# An antibody Fv against a bacterial thioredoxin family protein

The surface this antibody covers centers on the start of a helix in a bacterial thioredoxin family protein. It mixes exposed hydrophobic side chains with polar ones and spreads onto the neighboring loops and the tip of another helix.

Target sequence: MSELSLNTLEELDEVLKQDKGVLLYFSTPQCNVCKVLRPKLMQLFEEHYPEIKRYYIDTTTAVELSAQHSVFTVPTILLFLDGKEFVRKSRNFSPAELISEIRRPWEIMHS

Starting Fv: VH: QVQLQQSGAELVRPGTSVKMSCKAAGYLFTFFNIGWIKQRPGHGLEWIGDIDPRYGETNYNEKFKVKATLTADTSSVTAYMQLSSLTSEDSAIYYCTRENMFELAYWGQGTLVTVSA VL: DIVMTQSPSSLAMSVGQKVTLSCKSSQSLFLENHELNALAWYQQKPGQSPKMLVYFAEYRDSGVPDRFIGSGSGTDFTLTISSVQAEDLADYFCQQGLQKPFTFGAGTKLELK

Predicted structure:
């Protein structure tokens, strides 16, 4: 599965209009922890929520996008369901708890 | 380039206080905690504590909670550590580090504190 | 606090030899949710600040030579230098990152024979 990136608010707006589930992964090139955790999280989402589109955001270049979403640390994830922010996790979060937290809202949205 | 530039060496008397600085450059200062490490010559490394520069929230090693006070100033992009009630046991090199979770990839050059009667 | 025990305390060796440094923690450093160990290795040369070599037990920091190999899991970790160079003479420290306060081993001094 190819990994996609977003840099602008306009790109994000387009993605949120097209897809019911969108995961944003905020990082920087200088974040060693982010580089190790990213593939693990992406694999877990591919396994449990393959329909949720996943995007990489470099906070050092996507400055306006990051600031407008109040991203103040990395790694940070934002999950959008039906274009609205539903979950936000920063730094040392549990991927397993995140996967469990999403289940009911995702099912309701598809019902 | 991530850089942490620390203030210069201090020669101080017992019972006084000292405040040292750690000026950051080359990264988003509020995105990472600043940690502080004590090293006495020929001794190991002791983690003193850290600070979240965005909110001023601190974590202290219990051993240092009375000794050390951590602050940060986002406008000057600088973290500070004050050591109080100095004794000869406080003579050491003190490092600041940028914390990424637990990982300490970036260190200042160290501030030597010498407590002498 | 998590106690970190390093061995040996010092080691003398010749250039080109393989070196294995041991680090043991008083409790497991394994982060089950991430399947990673919260352990880092640092090198410190005289008069210099520590330099991180390895994080998450096995990942080399950028610019660290391939001869530095971190391994281990749970409570037992090693740093291997596959063929020591003269510039590798330094003190080496392990550090746990599972919980604060972060704690370091007492170090291993690597000396030229």

Heavy- and light-chain residues carry the prefixes H: and L:, and target residues have none. Numbering runs sequentially along each chain. Every structure here, and every gain, loss or tie, is computed rather than measured.

In the starting model, CDR-H3 and the light chain meet the helix around N32, V33 and V36. CDR-H1 lies over T59 and F72 to V74, while CDR-L1 reaches L37, K40 and F93 to P95.

## 1. H:T30→Q and L:Y55→R

Seemingly, this mutant's predicted affinity is far lower than that of the starting design. H:T30 only grazes F72, whereas L:Y55, a framework residue, rests on N32 and V36. Trading that ring for a flexible, charged chain could be costly, but the mutant has no reliable docked model, and I cannot separate the two mutations.

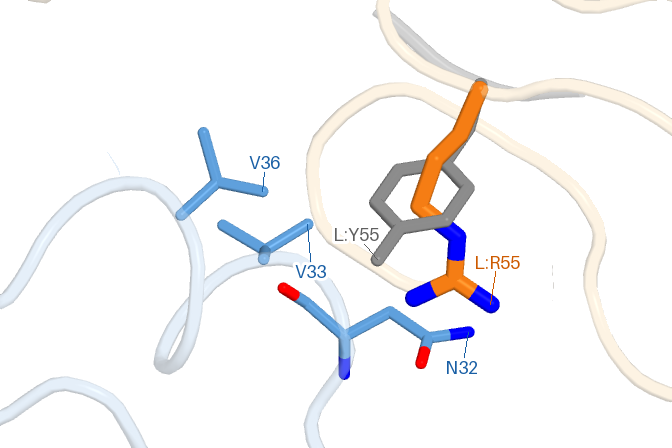
L:Y55→R overlaid on the earlier pose near N32, V33 and V36, with the old side chain gray, the new one orange and target residues blue. In every panel, a dashed line is a polar contact in that particular model; the description keeps to bonds found in a majority of the models.

## 2. H:F32→L and L:L36→P

In a word, the prediction for this pair is worse, and by a wide margin. In the starting design, H:F32 sits against V74, and L:L36 against V36 and K40. Leucine offers less surface than phenylalanine, and proline constrains the CDR-L1 backbone. Either might matter, but the complex is too uncertain to interpret.

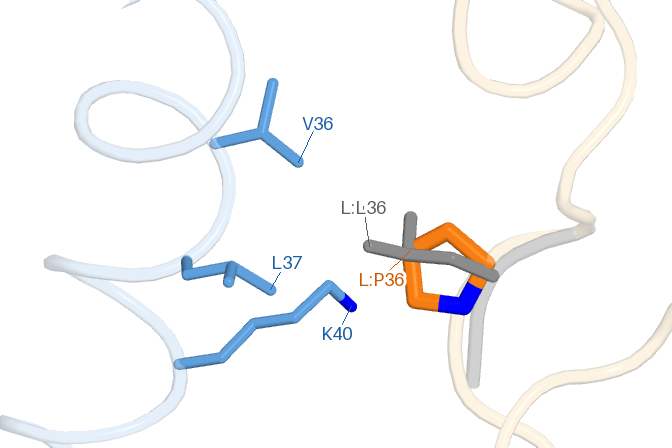
L:L36→P overlaid on the earlier pose beside V36, L37 and K40.

## 3. L:H34→L

According to the prediction, this mutant binds better than the starting design, and it becomes the best design so far. The CDR-L1 histidine lies against L37 and P95 and hydrogen-bonds with K40 and the F93 backbone. Leucine merely brushes this region, and the hydrogen bonds from H:N33 to R91 and L:N33 to S94 also disappear.

Meanwhile, H:V2 gains contact with Q30, and H:L28 with T59 and T60. The local contacts don't explain the improvement; perhaps the Fv settles more favorably as a whole.

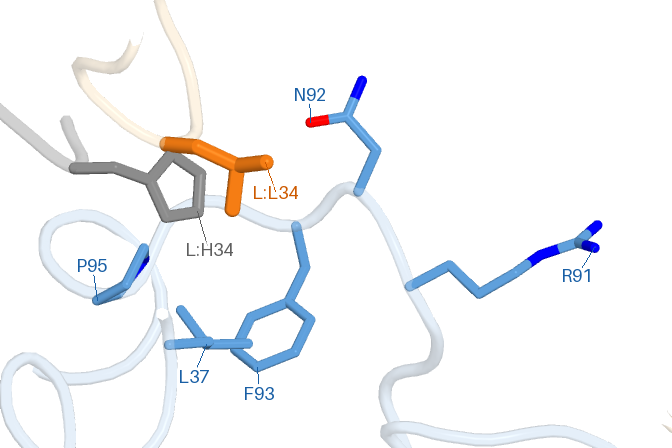
L:H34→L beside L37, R91, N92, F93 and P95.

## 4. H:N100→D

I read H:N100→D as a gain for predicted binding, and it is carried forward with L:L34. In CDR-H3, the asparagine leans on V33, while the aspartate only skims Q30 through V33. Nearby, H:M101 picks up R91 and H:F102 settles onto V33 and N92, although H:E103 and L:D61 lose some contact with N32.

A carboxylate often suits the start of a helix, where backbone NH groups lack partners. That may help here, as may the extra CDR-H3 packing.

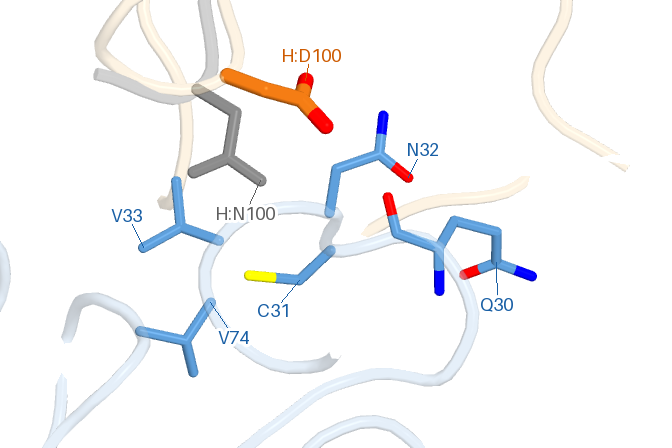
H:N100→D beside Q30 through V33 and V74.

## 5. H:M101→G

Here is how H:M101→G comes out: it is predicted to bind worse than the best design so far. Methionine spans V33, R91 and N92, while glycine keeps no consistent contact. The likely cost is the lost packing, possibly with a floppier CDR-H3 as well. Methionine stays.

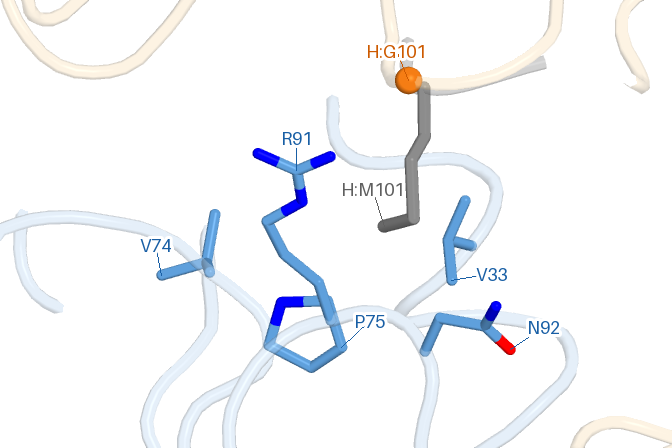
H:M101→G among V33, V74, P75, R91 and N92.

## 6. H:F31→L and L:Y55→H

This mutant's computed affinity appears far lower than that of the best design so far. H:F31 covers T59, F72, T73 and V74, but leucine reaches only F72 and T73. On the light chain, histidine keeps tyrosine's contact with N32 and loses V36. Both smaller side chains leave hydrophobic surface uncovered, so either or both could be responsible.

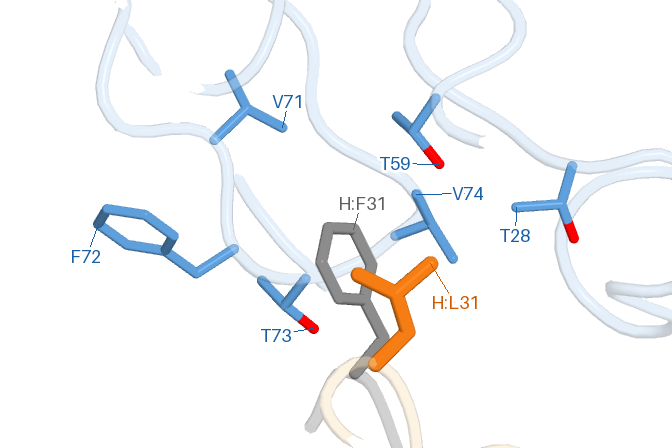
H:F31→L near T59 and V71 through V74.

## 7. L:F56→Y

My one-word summary of the prediction for L:F56→Y is neutral. Either ring in this CDR-L2 position lies against V33 and V36, so the hydroxyl seems to be accommodated. Elsewhere, H:D100 engages C31, N32 and the V33 backbone, while H:F102 slips off V33 and L:Y55 off V36. Those shifts may offset each other, and the mutation is not kept.

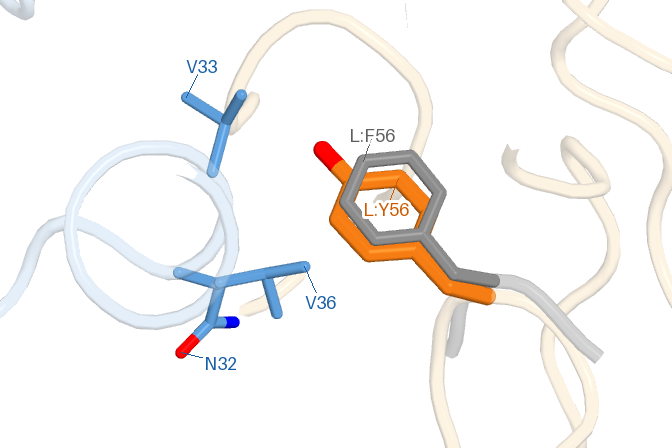
L:F56→Y beside N32, V33 and V36.

## 8. L:Y55→V

The calculation has this mutant binding far worse than the best design so far. Valine still touches N32 but no longer reaches V36. H:E103 and L:D61 regain contacts with N32, yet H:M101 loses R91 and H:F102 loses V33 and N92. With the position changed alone, I infer that the large ring both covers V36 and helps seat the neighboring CDR-H3.

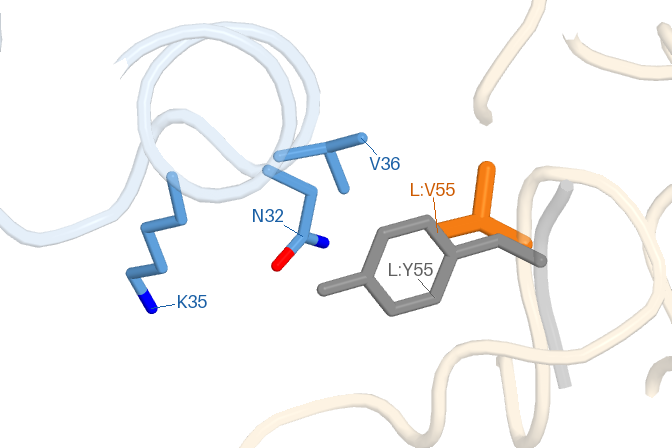
L:Y55→V near N32, K35 and V36.

## 9. H:Y55→H

As I see it, H:Y55→H is a non-event for predicted binding. This is the heavy-chain tyrosine, in CDR-H2, and it has only a glancing contact with F72. Histidine makes no lasting contact at all, but there is apparently little to lose at this edge. The best design so far is unchanged.

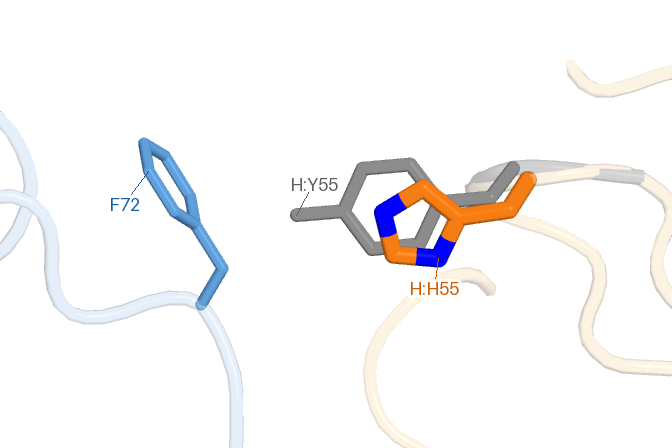
H:Y55→H near F72.

## 10. L:Y55→G

The picture for L:Y55→G is this: it is expected to bind far worse than the best design so far. Glycine removes the whole side chain that rests on N32 and V36, and no trustworthy pose emerges. The result fits the valine mutant, as well as the paired mutants carrying arginine or histidine here, in suggesting a need for tyrosine's size and shape.

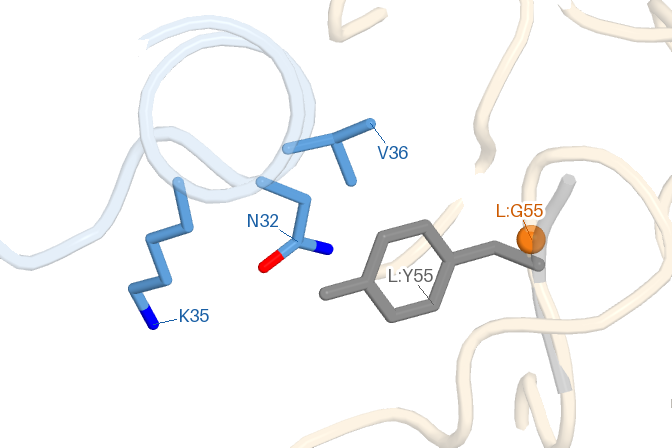
L:Y55→G near N32, K35 and V36.

## 11. H:M101→W

Modeled affinity seems to fall far below that of the best design so far with H:M101→W. Tryptophan retains V33 and N92 but gives up R91. H:F102 loses V33 and N92, and L:N33 loses its hydrogen bond to the N92 backbone, with only H:F31 gaining contact, at V71. Since glycine also fares poorly, the site probably needs filling, but by something slimmer and more flexible than an indole.

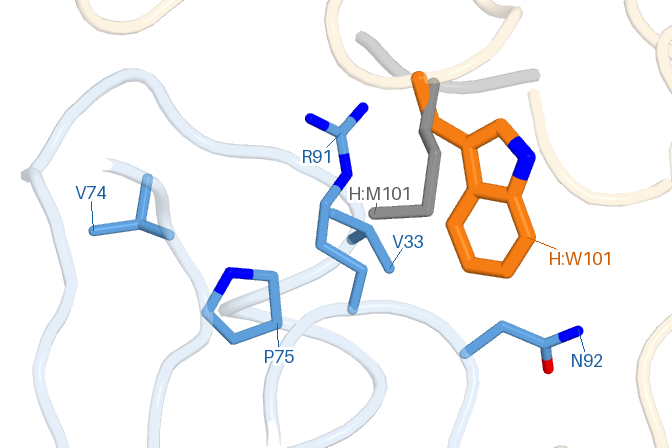
H:M101→W among V33, V74, P75, R91 and N92.

## 12. H:F32→I

If one word must do for H:F32→I, the predicted verdict is worse. Phenylalanine reaches V74 from CDR-H1, whereas the shorter, β-branched isoleucine holds no stable contact. H:F102 also leaves V33 and N92, and a new salt bridge from H:D100 to R91 apparently cannot compensate. Hydrophobicity alone seems insufficient here, which is consistent with the earlier pair containing leucine.

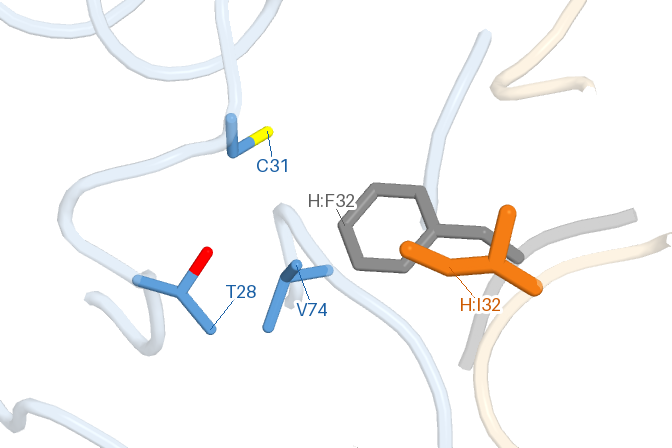
H:F32→I near T28, C31 and V74.

## 13. L:Y59→E

By the prediction, this mutant binds much like the best design so far. Tyrosine and glutamate both touch V36 from CDR-L2, so this contact does not appear to require a ring. One might expect the acid to pair with K40, but no salt bridge appears. Tyrosine is retained.

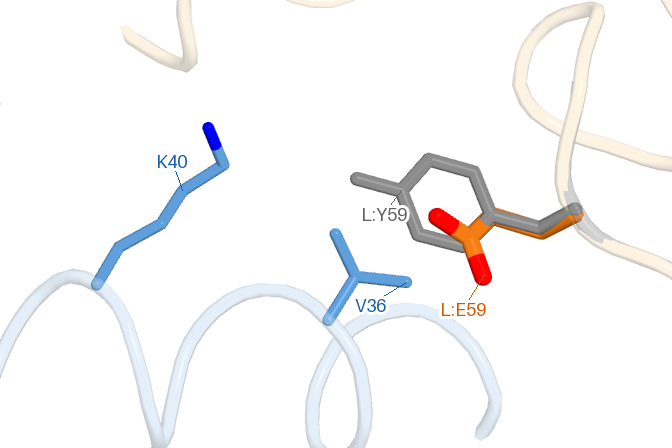
L:Y59→E beside V36 and K40.

## 14. H:E103→S and L:F56→L

To my eye, this pair is a gain for computed binding, and both mutations join the best design so far. Serine gives up the glutamate's hydrogen bond to N32 and has no persistent target contact. Leucine keeps V36 but releases V33. At the same time, H:D100 packs against N32 and gains a hydrogen bond to the V33 backbone.

Smaller neighbors, or one fewer negative charge nearby, may let the aspartate sit better. I can't credit either mutation alone, and similar aspartate contacts appear in the neutral L:F56→Y mutant, so they may not be the whole explanation.

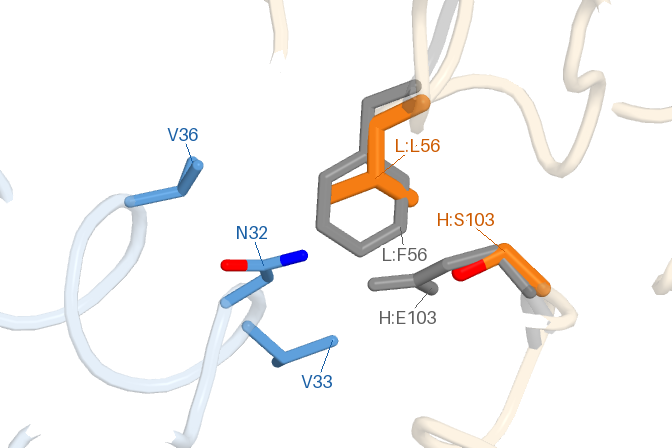
L:F56→L and H:E103→S around N32, V33 and V36.

## 15. H:D100→E

Here is where H:D100→E lands: its predicted binding is far weaker than that of the best design so far. Aspartate nestles against C31 and N32 and accepts hydrogen bonds from the backbone of N32 and V33. Glutamate preserves these contacts except for the bond to V33. The charge is unchanged, so the extra methylene presumably spoils the fit at the start of the helix.

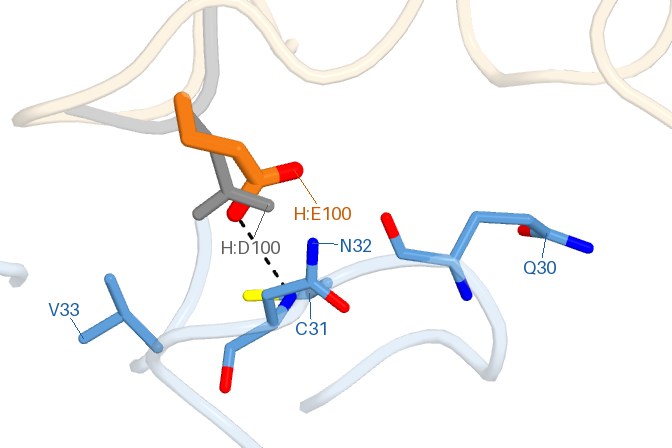
H:D100→E beside Q30, C31, N32 and V33.

## 16. H:S103→D and L:L34→Y

Predicted affinity looks lower for this mutant than for the best design so far, and neither mutation is kept. Unlike serine, aspartate just brushes N32. Where L:L34 now touches only N92, tyrosine adds L37 and P95 and hydrogen-bonds to the backbone of R91 and F93.

However, H:D100 loses its bond to V33, H:F102 leaves N92, and L:N33 trades its bond to the N92 backbone for another to that residue. The extra CDR-L1 contacts may come at the expense of CDR-H3, or the added acid may disturb H:D100; this pair cannot tell us which.

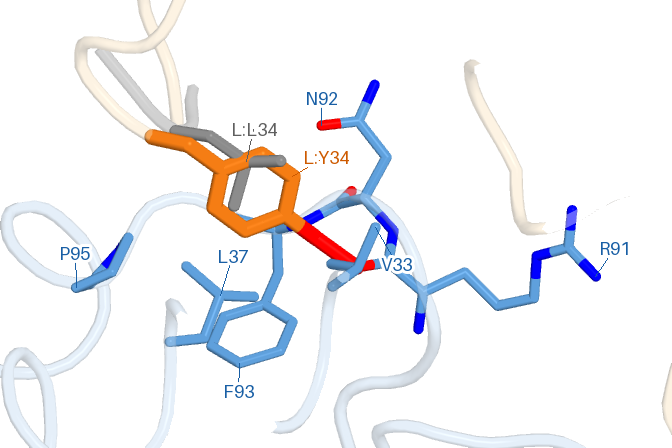
L:L34→Y near L37, R91, N92, F93 and P95.

## The resulting design

The best design overall is mutant 14, which carries L:H34→L, H:N100→D, H:E103→S and L:F56→L. It is predicted to bind far better than the starting Fv, and its interface is modeled with confidence.

Final Fv: VH: QVQLQQSGAELVRPGTSVKMSCKAAGYLFTFFNIGWIKQRPGHGLEWIGDIDPRYGETNYNEKFKVKATLTADTSSVTAYMQLSSLTSEDSAIYYCTREDMFSLAYWGQGTLVTVSA VL: DIVMTQSPSSLAMSVGQKVTLSCKSSQSLFLENLELNALAWYQQKPGQSPKMLVYLAEYRDSGVPDRFIGSGSGTDFTLTISSVQAEDLADYFCQQGLQKPFTFGAGTKLELK

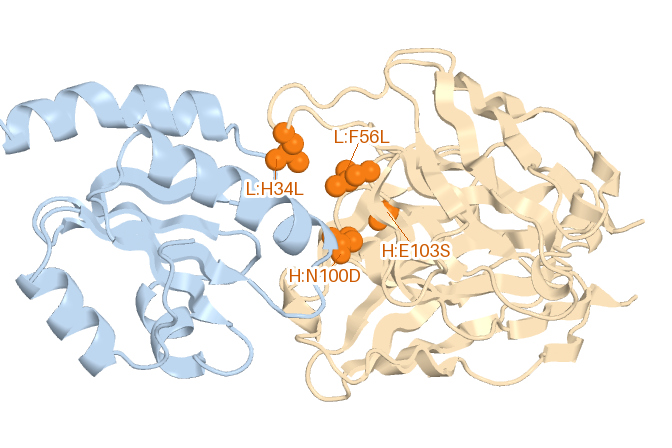
The final complex, with the target pale blue, the binder pale orange and side chains that differ from the start as orange spheres.

## What this target wants

The predictions favor a short carboxylate at H:100, facing the backbone of N32 and V33, with hydrophobic packing around it. That means a flexible methionine at H:101 against V33 and R91, H:F102 beside it on V33 and N92, and tyrosine at L:55 across N32 and V36. They also favor phenylalanine at H:32 over V74, and probably at H:31, though that position is changed only as part of a pair.

Leucine is preferred to histidine at L:34, and serine at H:103 is favored together with leucine at L:56. H:55 and L:59 tolerate the replacements tried.

The predictions argue against lengthening the acid at H:100, emptying or overfilling H:101, and shrinking the side chains at L:55 or H:32. They also caution against chasing added contacts at the rim if these disturb the way CDR-H3 meets the helix.